Interviewer: The target is a DUF1638 domain-containing protein from a Gammaproteobacteria bacterium: MPDPCLVIACGALAREIQHLKTLNAWHHMTLQCLDAALHNTPAKIPALLASKIKLAESRYQKIFIAYGDCGTQGKIDELIEAHPHISRLPGPHCFAAFAGKTLFEQMNLQDPGIFWLTDFLVRHFDTMVVESLGLNQHPELLPLYFGHYSTAVYLSQEQDEQLLDRAKQAAKRLNLNFQHRAVGYQPLEQPLAWVAA

The starting minibinder is: GNYIYLLYLIIEDYVEKRKFQIRKFAPNLADELKEVDKIMEEARRKAEELEESPDSDDEELIKEIKSLLKEAIKKIEELLEKMRNQ

The predicted pose of the binder on its target:
């Protein structure tokens, strides 16, 4: 039996990580989640991760932080620096986990005006984007938020025609062009397989 | 309050992507990014101050944050124009 390992993830990744755990029979992997809404208050993430790590670090051989930097200004890296058995998702944002680092960086270089969508954001678009940004009450804020953006790029793991249609409507709601990239699970699966080994 | 911190996060995403382009394609302009960094850091500090206020009705602080974000965008776009012209 492999040694126990812990994944601490954003709730926005929970569905995908649980799917991969089931497919790979990673019964020794424990998933703990923080609220997906914390991306709206990234300054709170490092303290919450520190609490989870302190409770867990003697029980697990490896701990994987399924977060990029996520707007914490390097504070996640500061937190885990002294813990050689703890690692995190590479890159600046969790979206890199869905696209893979190379594609994510290449697309951002070609068009910095990309607003990334995932299956999670599409499913929760009204709550996580429209309501959170106050766009129903304050429609005049839309150009302040997204006037410098050009394209919503939807990264999908599963083929789902209804979700794709909702993603197109989300892009229209934000007045953005739309692109779809079916990316699968491999970019997320690779770092998780390392943790599980 | 809450909406202004989210505005900061969205503009920071745009600015960071543009800084990456400039560092990669016009490294001779990279020192000029330090002024953009100072403006964004001040905007972040003020946005965090607003987020910590129970009454997030400080219209003057909101105006200051919006002004700093506009200034940062203006400076980064001026550097992009320099990059295109060399």
């Amino acid at each position: 039996m492999p040694d126990p390992c812990l994944v601490i993830a954003c709730g926005a990744l929970a569905r995908e990580i649980q799917h991969l755990k089931t497919l790979n029979a990673w019964h020794h992997m424990t998933l703990q989640c923080l609220d997906a809404a914390l991306h709206n208050t990234p300054a709170k993430i490092p303290a919450l991760l520190a609490s989870k790590i302190k409770l867990a670090e003697s029980r697990y051989q490896k701990i994987f932080i399924a977060y990029g930097d996520c707007g914490t200004q390097g504070k996640i890296d500061e937190l885990i620096e002294a813990h050689p058995h703890i690692s995190r998702l590479p890159g600046p944002h969790c979206f890199a986990a869905f696209a893979g680092k190379t594609l994510f960086e290449q697309m951002n270089l070609q068009d910095p005006g990309i607003f990334w969508l995932t299956d999670f954001l599409v499913r929760h678009f009204d709550t996580m984007v429209v309501e959170s940004l106050g766009l129903n009450q304050h429609p005049e804020l839309l150009p302040l938020y997204f006037g410098h953006y050009s394209t919503a790029v939807y990264l999908s793991q599963e083929q789902d025609e209804q979700l794709l249609d909702r993603a197109k409507q989300a892009a229209k709601r934000l007045n953005l062009n739309f692109q779809h990239r079916a990316v699968g699970y491999q970019p997320l699966e690779q770092p998780l397989a390392w943790v599980a080994a | 309050g809450n909406y202004i911190y989210l505005l900061y996060l969205i503009i920071e995403d745009y600015v960071e992507k543009r800084k990456f382009q400039i560092r990669k394609f016009a490294p001779n302009l990279a020192d000029e990014l330090k002024e953009v960094d100072k403006i964004m850091e001040e905007a972040r500090r003020k946005a965090e101050e607003l987020e910590e206020s129970p009454d997030s009705d400080d219209e003057e602080l909101i105006k200051e944050i919006k002004s700093l974000l506009k200034e940062a965008i203006k400076k980064i776009e001026e550097l992009l124009e320099k990059m295109r012209n060399q």

How does it sit?

Designer: Mainly along its first helix. Binder Y3, L6, L7 and I10 cover a largely hydrophobic patch around target L133 and Y145, while binder K17 through K24 lie by target L109 and P112. All structures and outcomes here are computed, not measured.

Interviewer: What does Y3M do?

Designer: Binder Y3, in a loop, lies against target S132, L133, G134 and H138, and its backbone hydrogen-bonds to target Y145. Predicted affinity is lower with methionine. No reliable pose emerges, but a flexible chain may fill this site less well than a ring. The start remains our template, the best design so far.

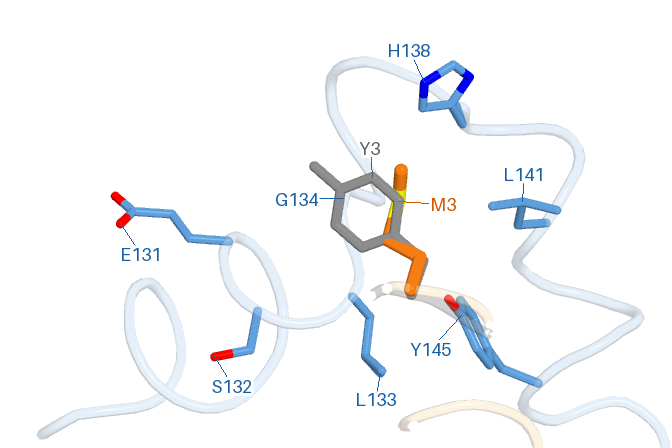
Y3M near target L133 and H138, with the old side chain gray, the new one orange and target residues blue. Throughout, dashed lines are the polar contacts of just the one model drawn; a bond that most other predictions lack is treated as absent in the text.

Interviewer: And Y3S+F25I?

Designer: This replaces the same tyrosine, plus F25, which grazes target L109. The pair is expected to hurt. The pose is uncertain, and either lost ring could be responsible.

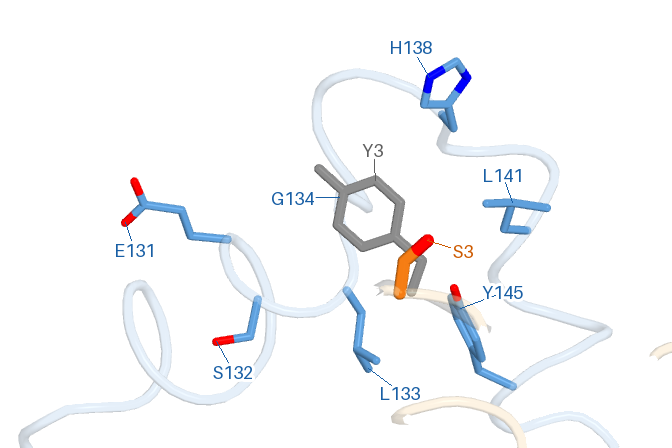
Y3S near target S132, L133 and H138.

Interviewer: What about I4M+Y5S?

Designer: Early in the first helix, I4 has no lasting target contact and Y5 rests on target P42. This variant is predicted to bind far more tightly and becomes the template. M4 only brushes target L141 and S5 holds nothing steadily, so the contacts don't explain the gain.

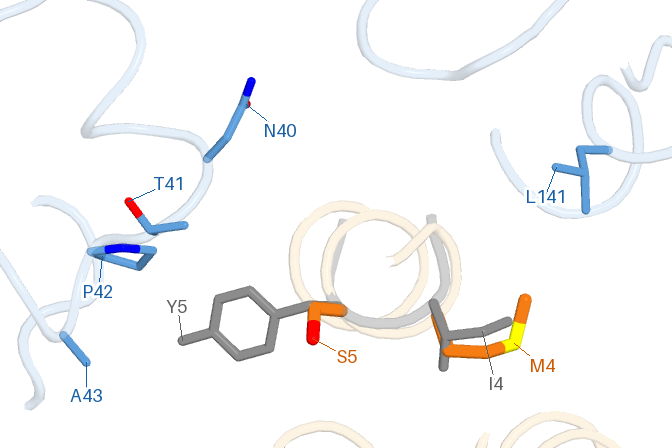
I4M+Y5S near target N40, P42 and L141.

Interviewer: How does Y14F+K17I+K24A fare?

Designer: Y14 meets target H148 and Y149, and K24 meets target L109. K17 lies along target N108 and P112 and hydrogen-bonds to the target's I114 backbone. Predicted affinity is far lower, with no dependable pose. Isoleucine cannot make that bond, which may contribute, though no mutation is isolated.

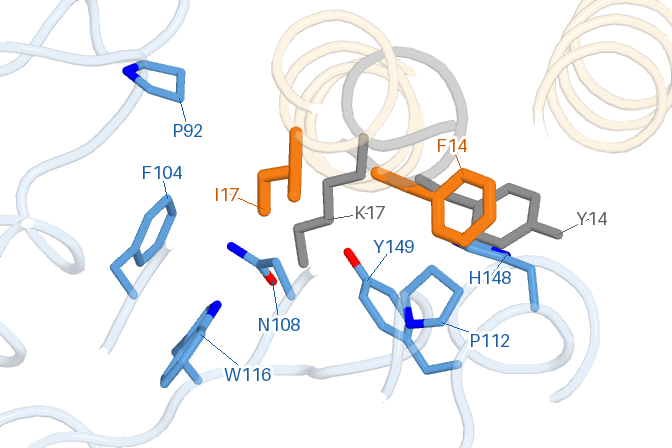
Y14F+K17I near target N108, P112, H148 and Y149.

Interviewer: And F20V?

Designer: F20, on the first helix, leans on target L109. Valine is expected to help and joins the template. It hardly reaches that leucine, so perhaps the large ring fits awkwardly there.

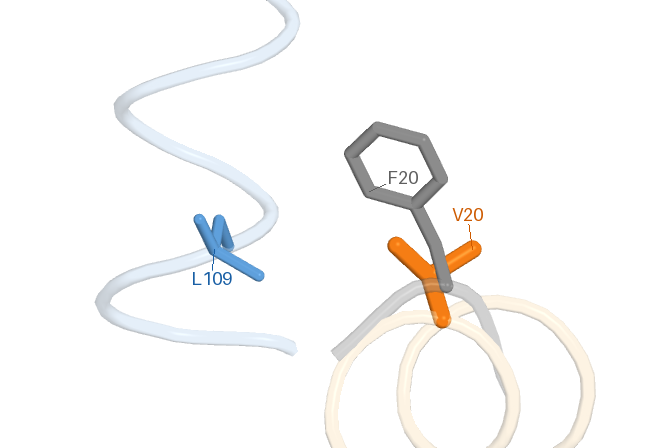
F20V beside target L109.

Interviewer: What happens with K17R+R18A+K24H?

Designer: K17 bonds to the target's I114 backbone, R18 touches target P112, and K24 touches target L109. The variant is predicted to bind more weakly. Those contacts persist and R17 adds a bond to the target's P112 backbone, but binder D13 loses its bond to target Y149. Shortening R18 may be the cost, though the contacts don't settle it.

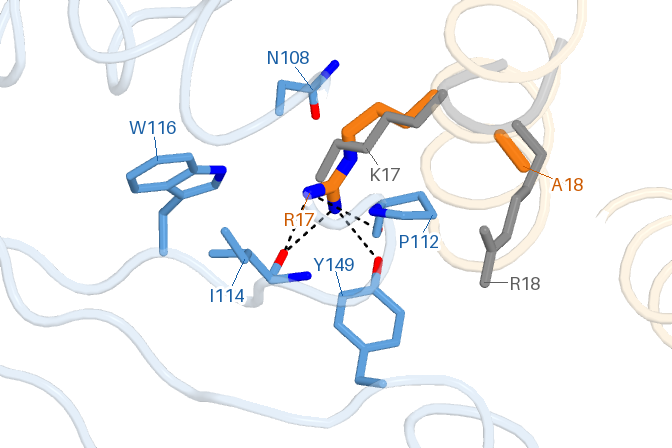
K17R+R18A near target N108, P112 and I114.

Interviewer: And S5Y+E12R+K17R?

Designer: S5 has no stable partner, E12 skims target Q73, and K17 sits as before. Predicted affinity is higher, and all three enter the template. The restored Y5 lightly meets target N40 and P42, and R12 brushes target P42, G71 and Q73. R17 bonds to the backbones of target P112 and I114, while binder D13 again loses its bond. Arginine's several donors plausibly suit those carbonyls, but the credit belongs to the set.

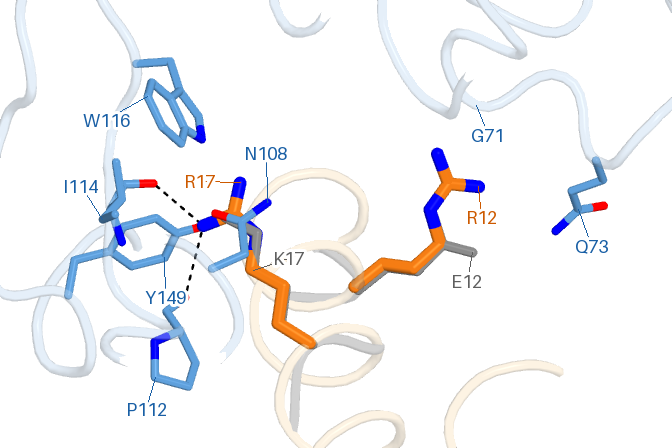
E12R+K17R near target G71, Q73, P112 and I114.

Interviewer: What about L9T+D13N?

Designer: L9 rests against target N40 and P42, and D13 now just grazes target H93 and Y149. Predicted affinity is essentially unchanged, so the template stays. T9 loses those contacts and N13 remains marginal, suggesting neither position carries much.

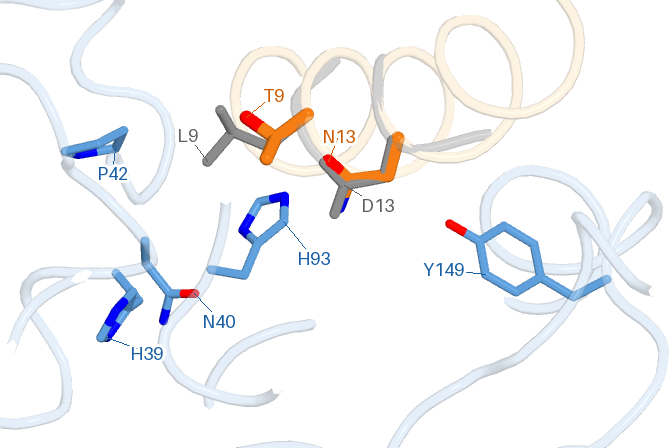
L9T+D13N near target N40, P42, H93 and Y149.

Interviewer: And R18L?

Designer: R18 lies against target P112. Leucine is expected to hurt badly. It still reaches the proline, but binder Q21 slips off target P112 and binder K24 off target L109. Arginine's length or charge may help seat this stretch of helix.

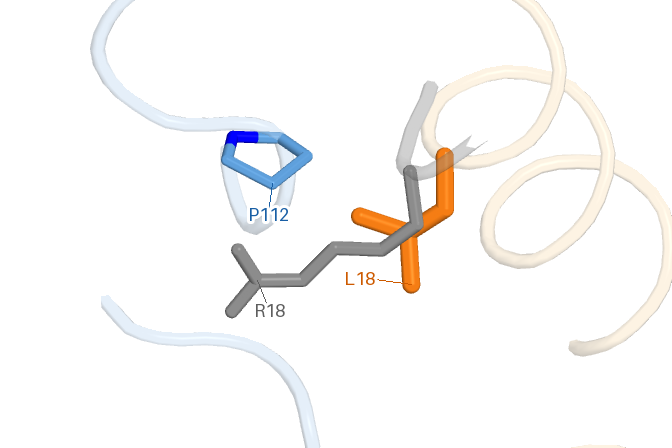
R18L beside target P112.

Interviewer: What does Q21E do?

Designer: Q21 touches target L109 and P112 and hydrogen-bonds to that leucine's backbone. The variant is predicted to bind much more weakly. E21 keeps no steady contact. Glutamine's amide can donate a hydrogen bond to a carbonyl and charged glutamate cannot, which probably explains the loss.

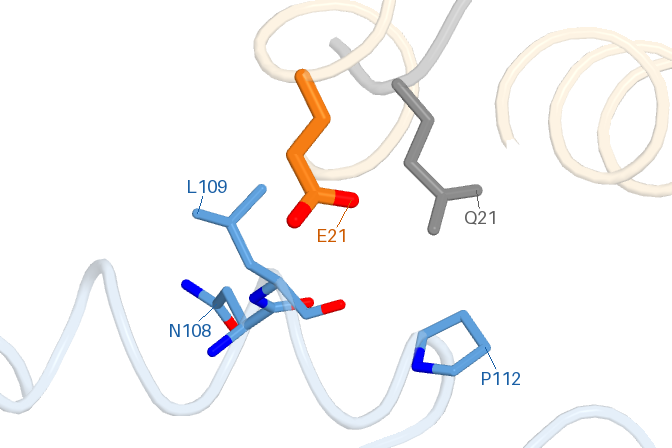
Q21E near target N108, L109 and P112.

Interviewer: And E77D?

Designer: E77, on the third helix, only just reaches target H148. Predicted affinity is far lower. The shorter aspartate loses that touch, and binder I10, Y14 and R17 lose contact with target F146, P112 and N108, respectively. The binder may shift, since the local change alone hardly explains so much.

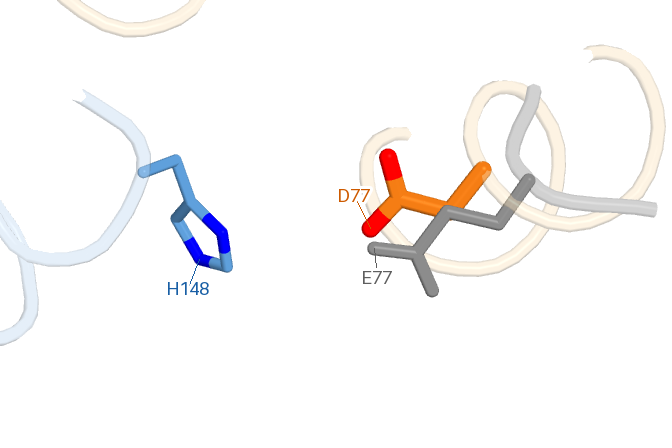
E77D beside target H148.

Interviewer: How about L6Q+L7M+K66M?

Designer: L6 meets target N40 and L133, L7 meets target L144 and Y145, and K66 reaches target L144 from the third helix. The prediction is about level, and the template stands. Q6 gives up target N40, M7 adds target L141, and M66 keeps its partner. Losses and gains may cancel.

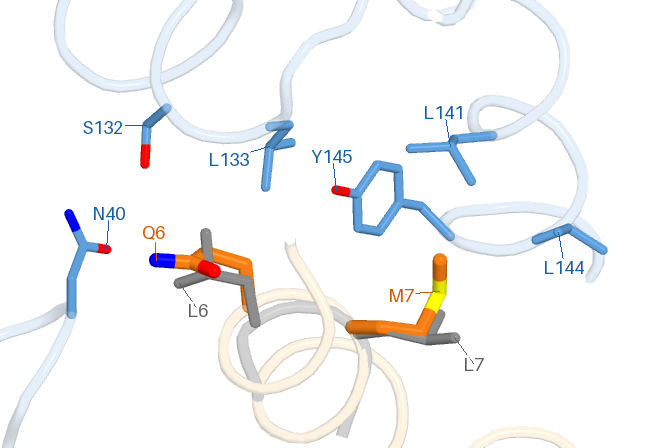
L6Q+L7M near target N40, L133, L141 and Y145.

Interviewer: And S56Q?

Designer: S56 sits in a binder loop without a target partner. Predicted affinity hardly moves. Glutamine finds no partner either, presumably being too distant, and is not kept.

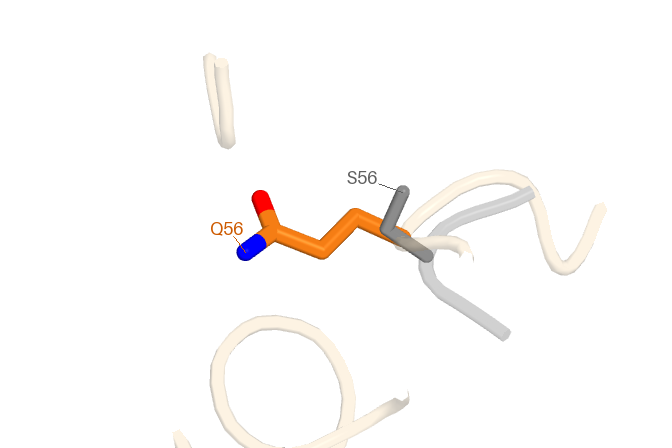
S56Q, with no target residue close enough to draw.

Interviewer: What about Y5H+K24F?

Designer: Y5 brushes target N40 and P42, and K24 rests on target L109. Together the mutations are expected to hurt. H5 grazes only target N40, F24 keeps the leucine contact, and binder R17 leaves target N108. A more hydrophobic residue beside a leucine seems no guarantee of a gain, though either mutation could be responsible.

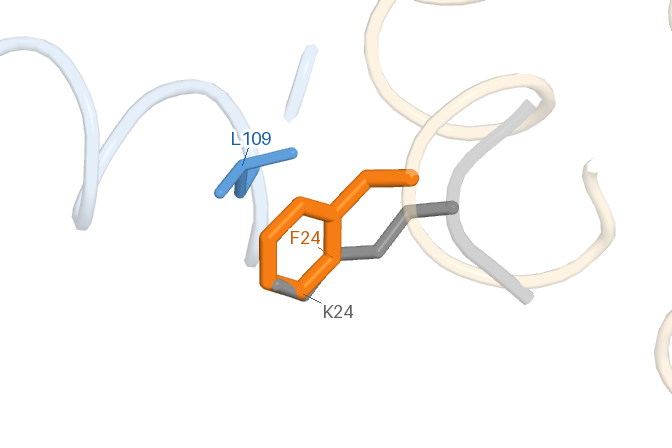
K24F beside target L109.

Interviewer: And Y5M+I10A+K82E?

Designer: Y5 is peripheral, and K82, on the third helix, has no lasting contact. I10 nestles among target L133, Y145, F146 and Y149, its backbone bonding to the last. This variant is predicted to bind more weakly. A10 retains only target Y145, while M5 and E82 hold nothing. Alanine probably underfills the hydrophobic patch, though its effect isn't isolated.

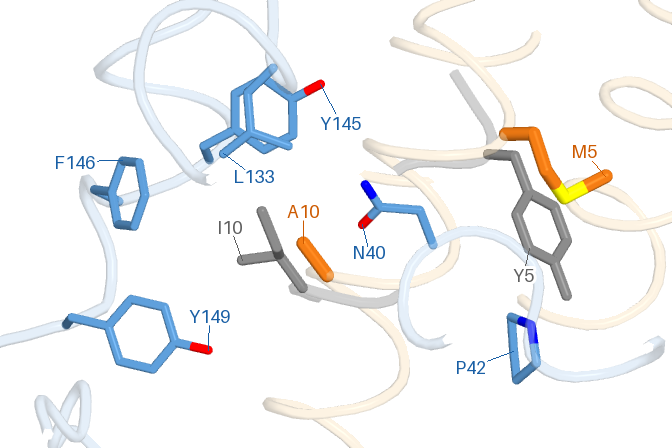
Y5M+I10A near target P42, L133, Y145, F146 and Y149.

Interviewer: How does Y5N+L6P fare?

Designer: Y5 skims target N40 and P42, and L6 lies against target N40 and L133. Predicted affinity is lower. N5 gains a bond to the target's N40 backbone, but P6 keeps only target L133. Proline may cover less surface or alter the start of the helix.

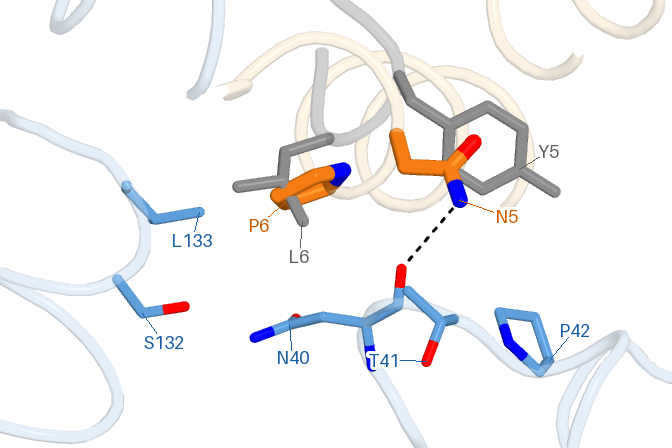
Y5N+L6P near target N40, P42 and L133.

Interviewer: And I73E?

Designer: I73, on the third helix, leans on target H148. Glutamate is expected to hurt. It keeps that contact and adds a hydrogen bond to the histidine, but binder I10 loses target L133, F146 and its bond to target Y149. The new bond may come at the expense of the central fit.

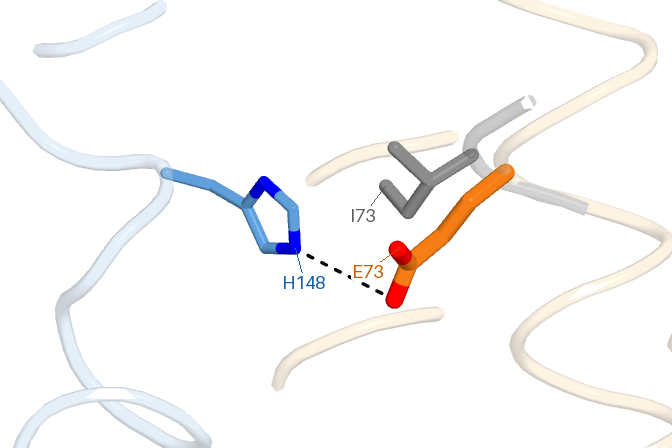
I73E beside target H148.

Interviewer: What about Y3F+L6P+F25L?

Designer: Y3 touches target L133, G134, H138 and L141, L6 meets target N40 and L133, and F25 rests on target L109. Predicted affinity is about the same, leaving the template in place. F3 occupies much the same site, P6 moves to target Y145, and L25 loses contact. A ring without the hydroxyl seems sufficient at position 3, and proline is tolerated in this combination.

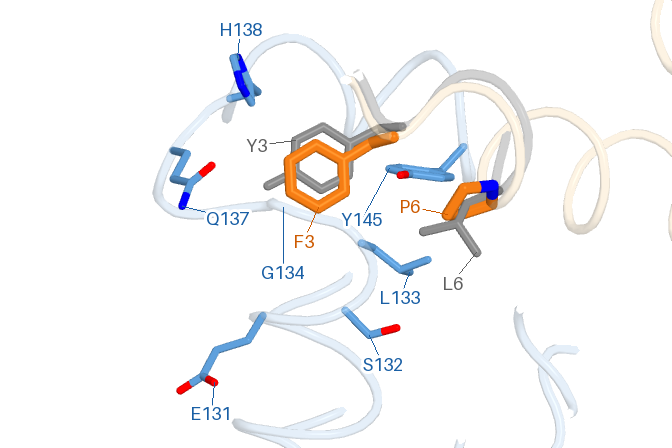
Y3F+L6P near target L133, Q137, H138 and Y145.

Interviewer: Which design is best overall?

Designer: The one carrying I4M+E12R+K17R+F20V, predicted to bind far more tightly than the start, with a confidently modelled interface: GNYMYLLYLIIRDYVERRKVQIRKFAPNLADELKEVDKIMEEARRKAEELEESPDSDDEELIKEIKSLLKEAIKKIEELLEKMRNQ

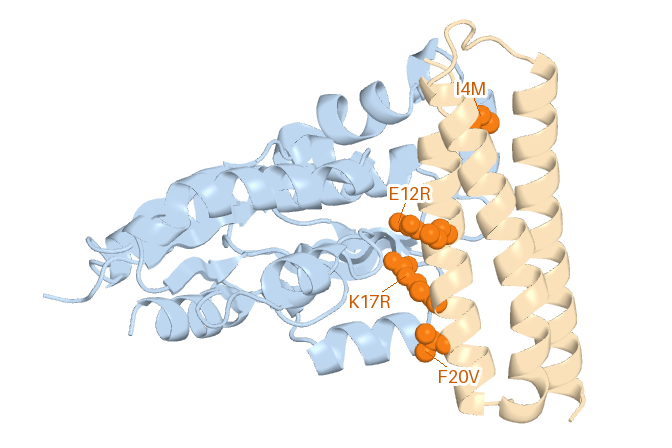
The final complex, with the target pale blue, the binder pale orange and side chains differing from the start as orange spheres.

Interviewer: What does this target want from a binder?

Designer: The predictions favor a helix spanning two patches. Around target L133 and Y145, they favor an aromatic ring at binder position 3 and substantial hydrophobic side chains at 7 and 10. Along target N108 to I114, they favor donors to the backbone, namely binder Q21 and probably R17, with R18 alongside and valine over phenylalanine at 20. Near target H148, they favor binder I73 and E77. They disfavor glutamate at binder positions 21 and 73, leucine at 18, aspartate at 77 and probably alanine at 10. An extra hydrogen bond is not expected to help if it unseats the central contacts.